# Substitutions in a minibinder against an archaeal HAD family hydrolase

Target, a HAD family hydrolase from a Micrarchaeota archaeon: MVTMLFIFDFDSTLVNLDIPWGEVRKEIIAYGESEGFDIDPENHLVTISNHISDTPERKAEVDRIFRKYEKKAVEEGKFTVYAPTVPILSTLRNMGHKVAIASNNTEHTIKEILEAGEIPADAIRGRTSVERPKPFGDMINSLMEEFSSPKGETFMIGDNFWDEGAGAAAGIKTFIIKPGTLDISLFEGIL

Starting minibinder, 65 residues: MTEEEKKEKFKEKYKKVLENPEKEEKLSKFLKGPGAFNAVFHELKQMDYEEAVELFKENGIDLDE

Binder helices 1 and 2 lay against a largely hydrophobic patch formed by target P135, F136, F161 and W162. Helix 3 ran between target W21, L45 and F66 and the acidic loops carrying target D9, D11 and D159. Helix 4 met target H44, V46 and T47.

All structures and outcomes here were computed, and none was measured in a lab. Each variant was compared with the parent, meaning the best design up to that point. Substitutions are always in the binder, and target residues are marked as such.

## 1. L27I/F30R/K32L

L27 touched target F136, F30 rested on target V46, and K32 hydrogen-bonded to the backbone of target E131. Predicted affinity was lower, and the starting design remained the parent. The variant could not be placed reliably. Leucine cannot make a side-chain hydrogen bond, and arginine may have been a poor partner for valine.

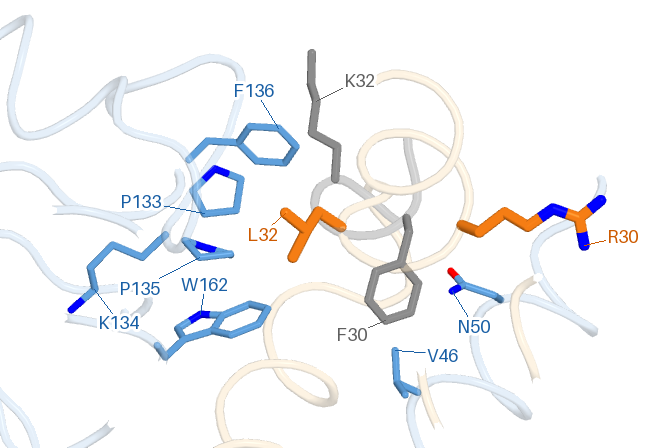
K32L and F30R near target V46, P133 and F136, with old side chains gray, new ones orange and target residues blue. Throughout, dashed lines are the polar contacts of just the one model drawn; some don't hold up in repeat predictions, and the text doesn't count them.

## 2. L18M/S28I/F56Y

L18 contacted target F136 and A169, S28 met target F136, and F56 lay against target W162. Predicted affinity was much higher, and this variant became the parent.

M18 reached target P135 and F136, I28 covered target R132 and F136, and Y56 only grazed target F161 and W162. Binder Y14 shifted to touch target F161 and hydrogen-bond to target W162. Fuller nonpolar coverage around target F136 plausibly helped, although no substitution was tested alone.

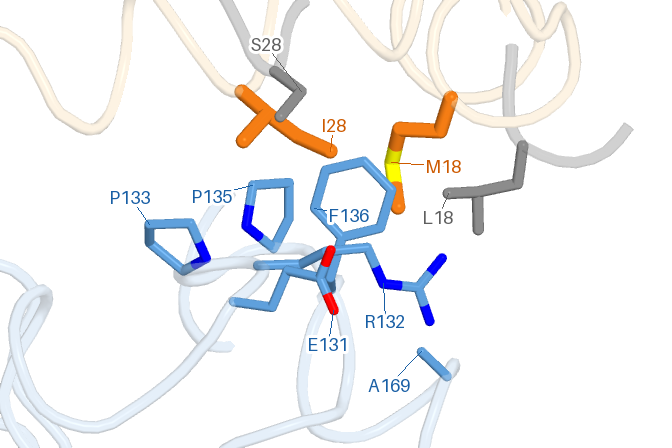
S28I and L18M beside target R132, P135 and F136.

## 3. E24K/N38Q/F41A

E24 formed a salt bridge with target R132, N38 touched target W21 and hydrogen-bonded to target E70, and F41 lay against target D11, S12 and W162. The combination was predicted to be very harmful and was dropped. No dependable binding geometry emerged. Likely causes include placing lysine beside an arginine and removing a large ring from the interface.

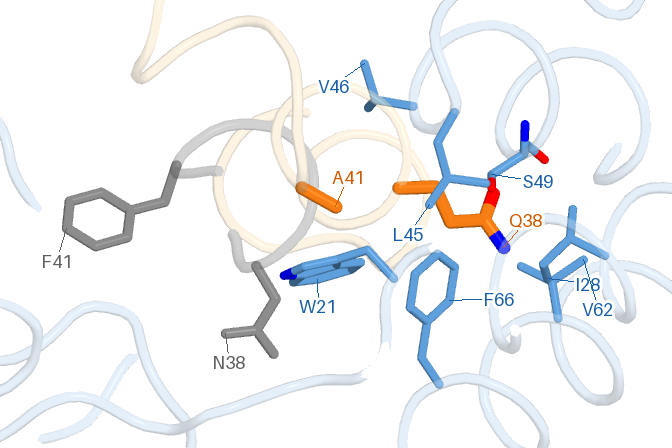
F41A and N38Q laid onto the parent's pose, with target W21, L45 and F66.

## 4. I28V/P34E

I28 covered target R132 and F136, while the loop residue P34 touched target D63. Predicted affinity fell sharply, so the parent stayed. V28 kept both partners, but E34 made only marginal contact with target K59. Proline may have held the loop in a useful shape, and glutamate near an aspartate could be unfavorable. The smaller valine may also have contributed.

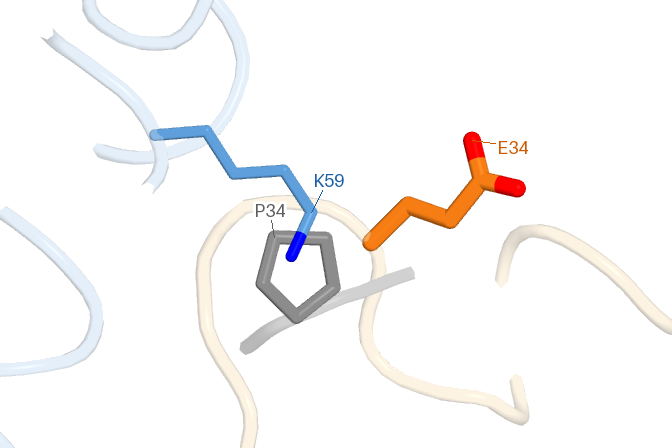
P34E near target K59, with the parent laid onto the new pose.

## 5. M18L/F30L

M18 spanned target P135 and F136, and F30 sat on target V46. This pair had much lower predicted affinity and was set aside. L18 retained only target F136. L30 still met target V46, but binder E43 lost its hydrogen bond to that residue's backbone. Leucine probably lacked the reach of methionine, the broad face of phenylalanine, or both.

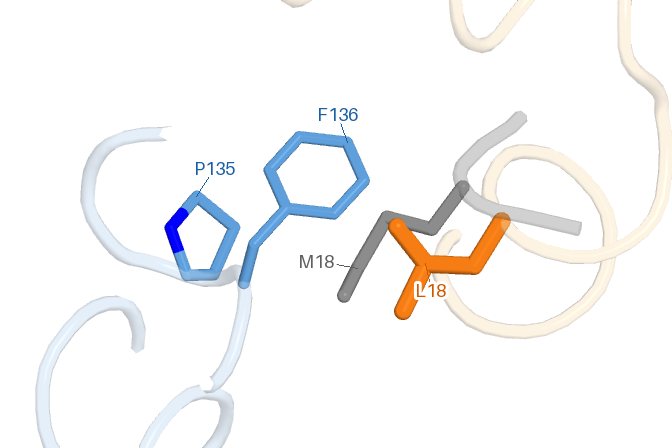
M18L beside target P135 and F136.

## 6. M47H/Y56Q

M47 leaned on target H44, and Y56 lightly brushed target F161 and W162. Predicted affinity was far below the parent's, and the variant's placement was uncertain. These modest contacts do not readily explain so large a loss. One possibility is that the more polar replacements disturbed the binder's own packing.

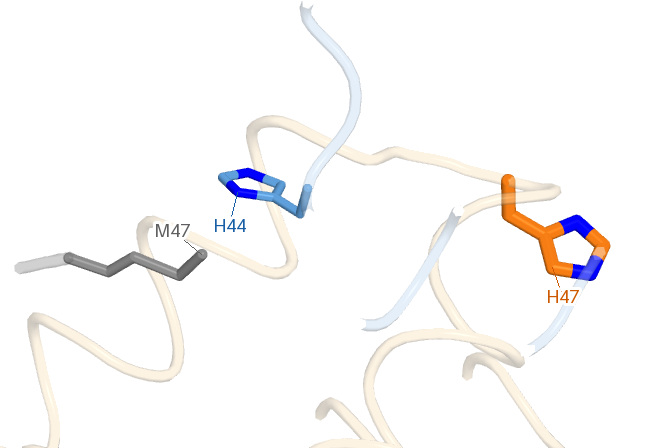
M47H laid onto the parent's pose beside target H44.

## 7. Y14M/F30L/F41K

Y14 touched target P135 and F161 and hydrogen-bonded to target W162. F30 contacted target V46, and F41 met target D11, S12 and W162. Together the substitutions were predicted to be harmful, and the parent was retained.

M14 kept only target F161, while L30 stayed on target V46. K41 gained a salt bridge with target D9 and a hydrogen bond to the backbone of target D11. Lysine looked chemically suited to those acids, so the cost may have come from losing the rings at 14 and 30.

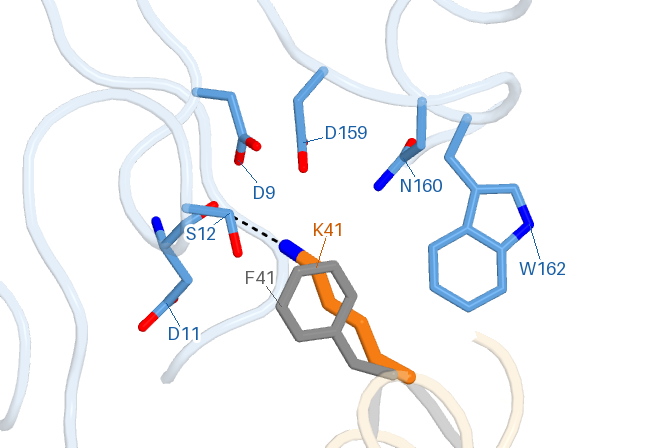
F41K among target D9, D11, D159 and W162.

## 8. L44H/Y56W

Binder L44 nestled against target F161 and W162, which Y56 only skimmed. The variant was rejected with much lower predicted affinity. The new binder histidine hydrogen-bonded to the target's own H44, leaving the aromatic pair. W56 reached target P135 and W162, while binder M18 lost target P135 and binder Y14 lost target F161. The bulky tryptophan may have displaced its neighbors.

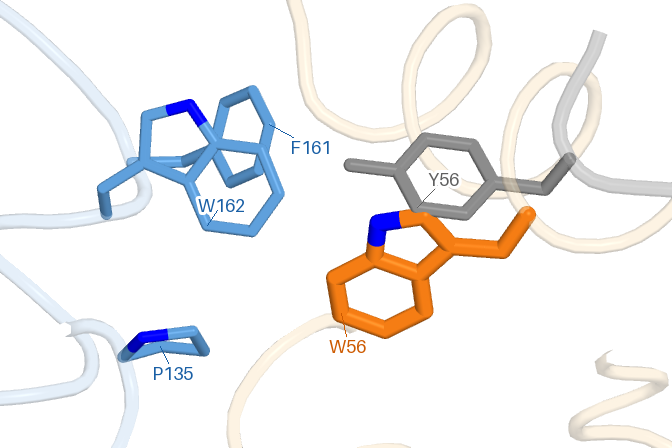
Y56W beside target P135, F161 and W162.

## 9. K11H/N59V

K11 made a salt bridge with target E164, and N59 hydrogen-bonded to target T47 and N50. Predicted affinity dropped, leaving the parent in place. H11 touched target F161 and hydrogen-bonded to target E164, while V59 simply rested against target N50. Losing the amide's hydrogen bonds, or leaving target E164 without a charged partner, could account for the decline.

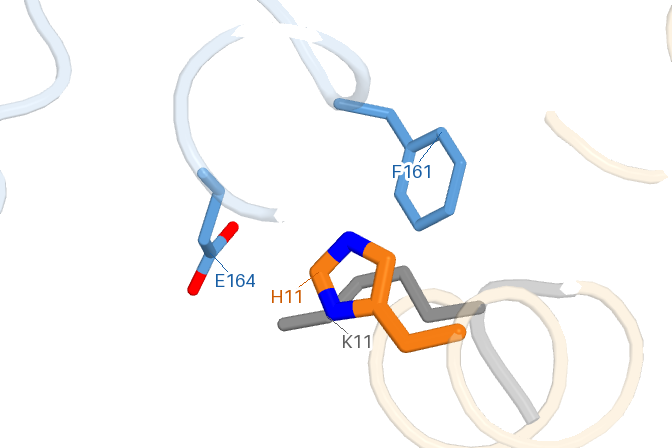
K11H next to target F161 and E164.

## 10. A39M/L55W

A39 faced target L45, V46 and F66, and L55 touched target H44 and V46. The pair was predicted to be harmless but brought no clear gain, so it was not kept. Both larger residues held their partners, and M39 added target W21. Binder Y14, E43 and E58 lost hydrogen bonds, which may have offset the extra packing.

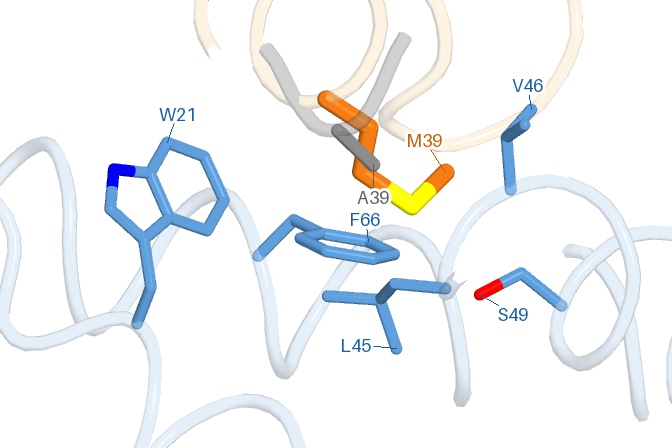
A39M among target W21, L45, V46 and F66.

## 11. F10Y/E24D/H42A

F10 contacted target F161, E24 paired with target R132 and touched target F136, and H42 lay on target W21. Predicted affinity was much lower, and the parent stood. The modelled complex was too uncertain to interpret. Aspartate may have been too short for the salt bridge, and alanine could hardly replace a ring against tryptophan.

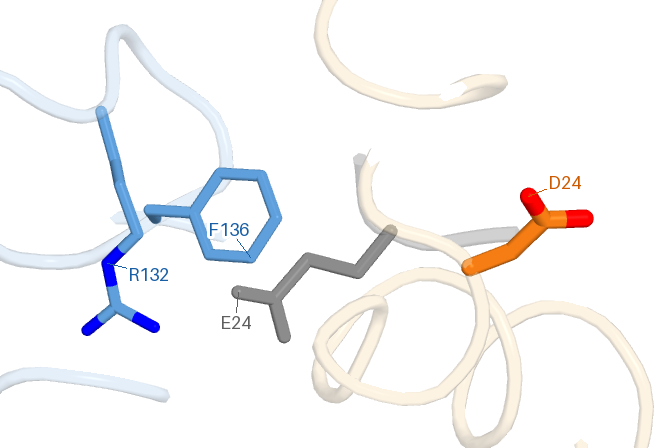
E24D laid onto the parent's pose near target R132 and F136.

## 12. Y14L/A39P/F41Y

Y14 engaged target P135, F161 and W162; A39 faced target L45, V46 and F66; and F41 met target D11, S12 and W162. This set was predicted to be harmful and was discarded.

L14 touched target P135 and W162, P39 kept alanine's partners, and Y41 hydrogen-bonded to target D9. Binder F37, however, lost target N104, N105 and W162. Proline may have distorted helix 3, although the other changes could share the blame.

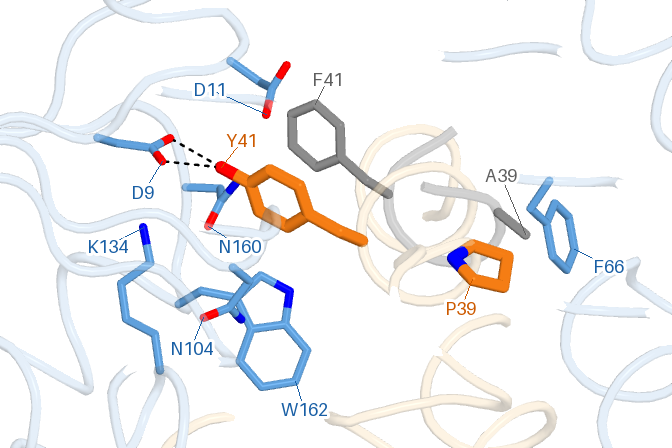
F41Y and A39P with target D9, F66, N104 and W162.

## 13. V40L/F41K

V40 touched target V46 and W162, and F41 still lay against target D11, S12 and W162. Predicted affinity rose, making this the new parent.

L40 rested on target W162. K41 formed salt bridges with target D9 and D159, hydrogen-bonded to the backbone of target D11, and kept contact with target W162. Lysine probably suited this spot by offering charge to the acids and an aliphatic stem to the tryptophan. The contrast with variant 7 suggests that the accompanying substitutions mattered.

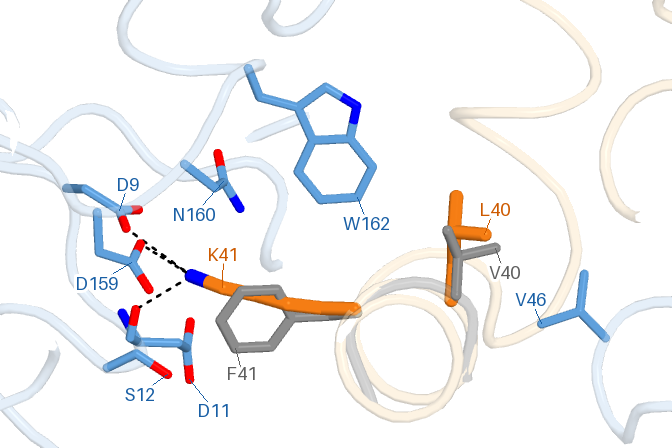
F41K and V40L with target D9, D11, D159 and W162.

## 14. Y14W/N59Q

Y14 contacted target P135, F161 and W162, and N59 hydrogen-bonded to target T47 and N50. Enlarging both was predicted to be strongly harmful, and neither change was kept. Q59 preserved the hydrogen bonds and added target V46, but W14 scarcely reached target P135. Binder K32, K41 and L44 also lost contacts, suggesting that tryptophan fitted poorly and shifted the interface.

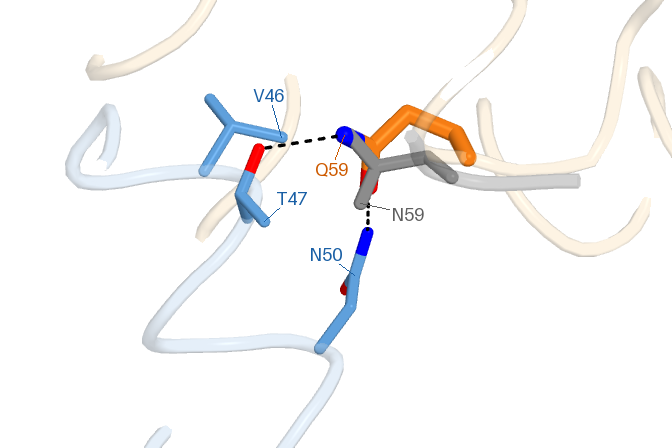
N59Q beside target V46, T47 and N50.

## 15. K11M/A36T/N38G

K11 touched target F161 and paired with target E164, A36 had no consistent partner, and N38 met target W21 and hydrogen-bonded to target E70. The combination was predicted to be helpful and was carried forward as the parent.

M11 lay along target F161 and E164, while binder K7 took over the salt bridge. T36 reached target V46, and G38 hardly touched target W21. Added nonpolar contact may have outweighed the lost hydrogen bonds, including that from binder Y14 to target W162.

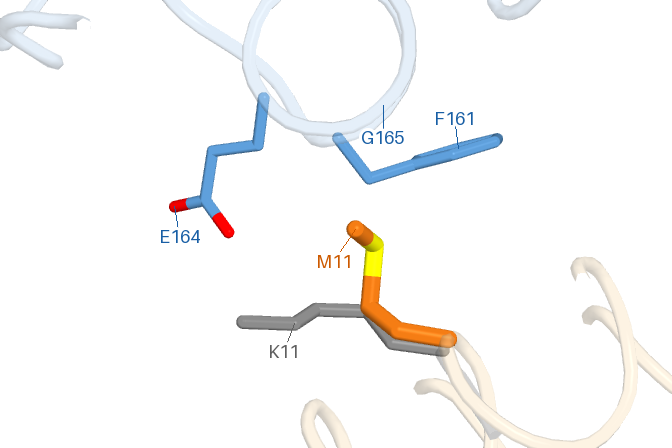
K11M against target F161, E164 and G165.

## 16. A39G/L55V/Y56I

A39 contacted target L45, V46 and F66, L55 covered target H44 and V46, and Y56 grazed target F161 and W162. Predicted affinity was far lower, so the parent held. G39 only brushed target V46, V55 kept just target H44, and I56 met target W162. Binder M11 and Y14 both lost target F161. Shrinking three side chains together probably loosened the packing.

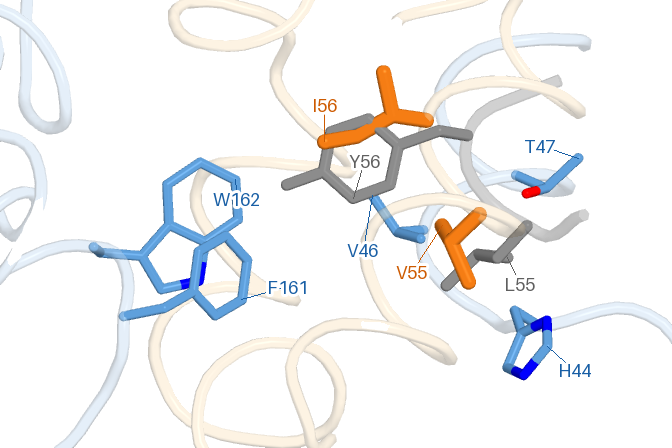
L55V and Y56I with target H44, V46 and W162.

## 17. L31F/A39L

L31 rested on target P133, and A39 sat among target L45, V46 and F66. A large loss of predicted affinity ruled out this variant, which had no trustworthy placement. Crowding is plausible, but methionine had been tolerated at 39 in variant 10. Leucine's branching or the new ring at 31 therefore seems a likelier cause than size at 39 alone.

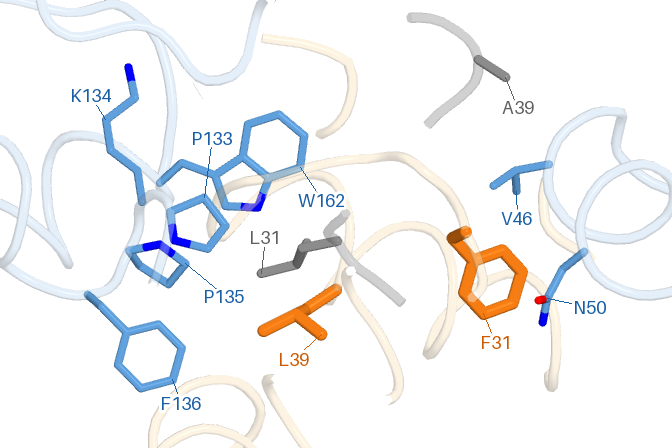
A39L and L31F laid onto the parent's pose, with target V46, P133 and W162.

## 18. F10T/K32S/K41R

F10 touched target F161. K32 lay on target P133 and hydrogen-bonded to the backbone of target V130 and E131, while K41 bridged target D9 and D159. These substitutions were predicted to be very harmful and were not adopted.

T10 still met target F161, but S32 lost the backbone bonds. R41 kept both salt bridges while coming close to target K134. Charge repulsion and the shorter reach of serine may both have contributed.

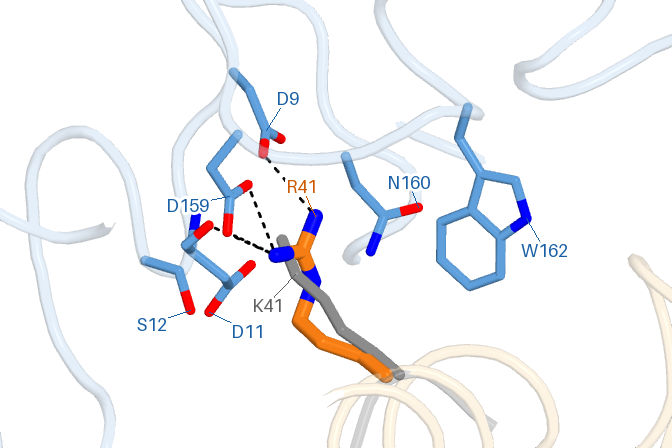
K41R among target D9, D11, D159 and W162.

## The final design and what the target favors

The best design was variant 15: MTEEEKKEKFMEKYKKVMENPEKEEKLIKFLKGPGTFGALKHELKQMDYEEAVELYKENGIDLDE

It carried K11M/L18M/S28I/A36T/N38G/V40L/F41K/F56Y. Its predicted affinity was much higher than that of the start, and its interface was modelled with confidence.

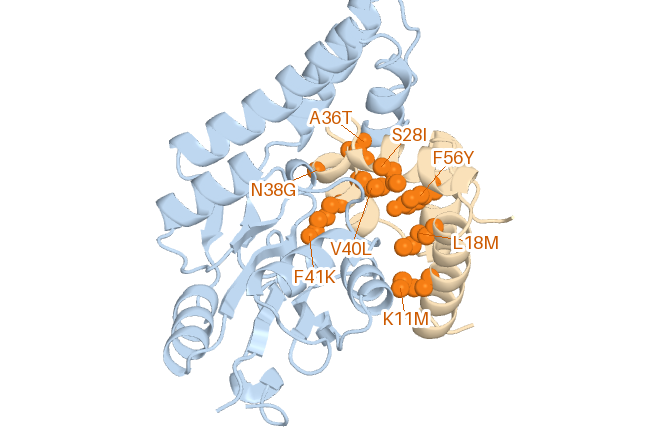
The final complex, with the target pale blue, the binder pale orange and side chains that differ from the start as orange spheres.

Because substitutions always came in groups, preferences at single positions are inferences. The predictions favored broad hydrophobic coverage of target P135, F136, F161 and W162, supplied by aromatic binder residues F10, Y14 and F37 and aliphatic M11, M18, I28, L40 and L44. Binder F30, T36, A39 and L55 covered a second patch around target V46.

The favored polar contacts were binder K41 against target D9 and D159, binder E24 against target R132, and a helix 1 lysine against target E164. Binder K32 and E43 reached the target backbone, and the amide of binder N59 matched target T47 and N50.

The predictions disfavored combinations that replaced binder Y14, E24, F30, P34 or Y56, removed lysine from 32, or put glycine, proline or leucine at 39. Even conservative swaps such as E24D and K41R appeared in variants with much lower predicted affinity, suggesting that this site calls for matching length and shape as well as charge.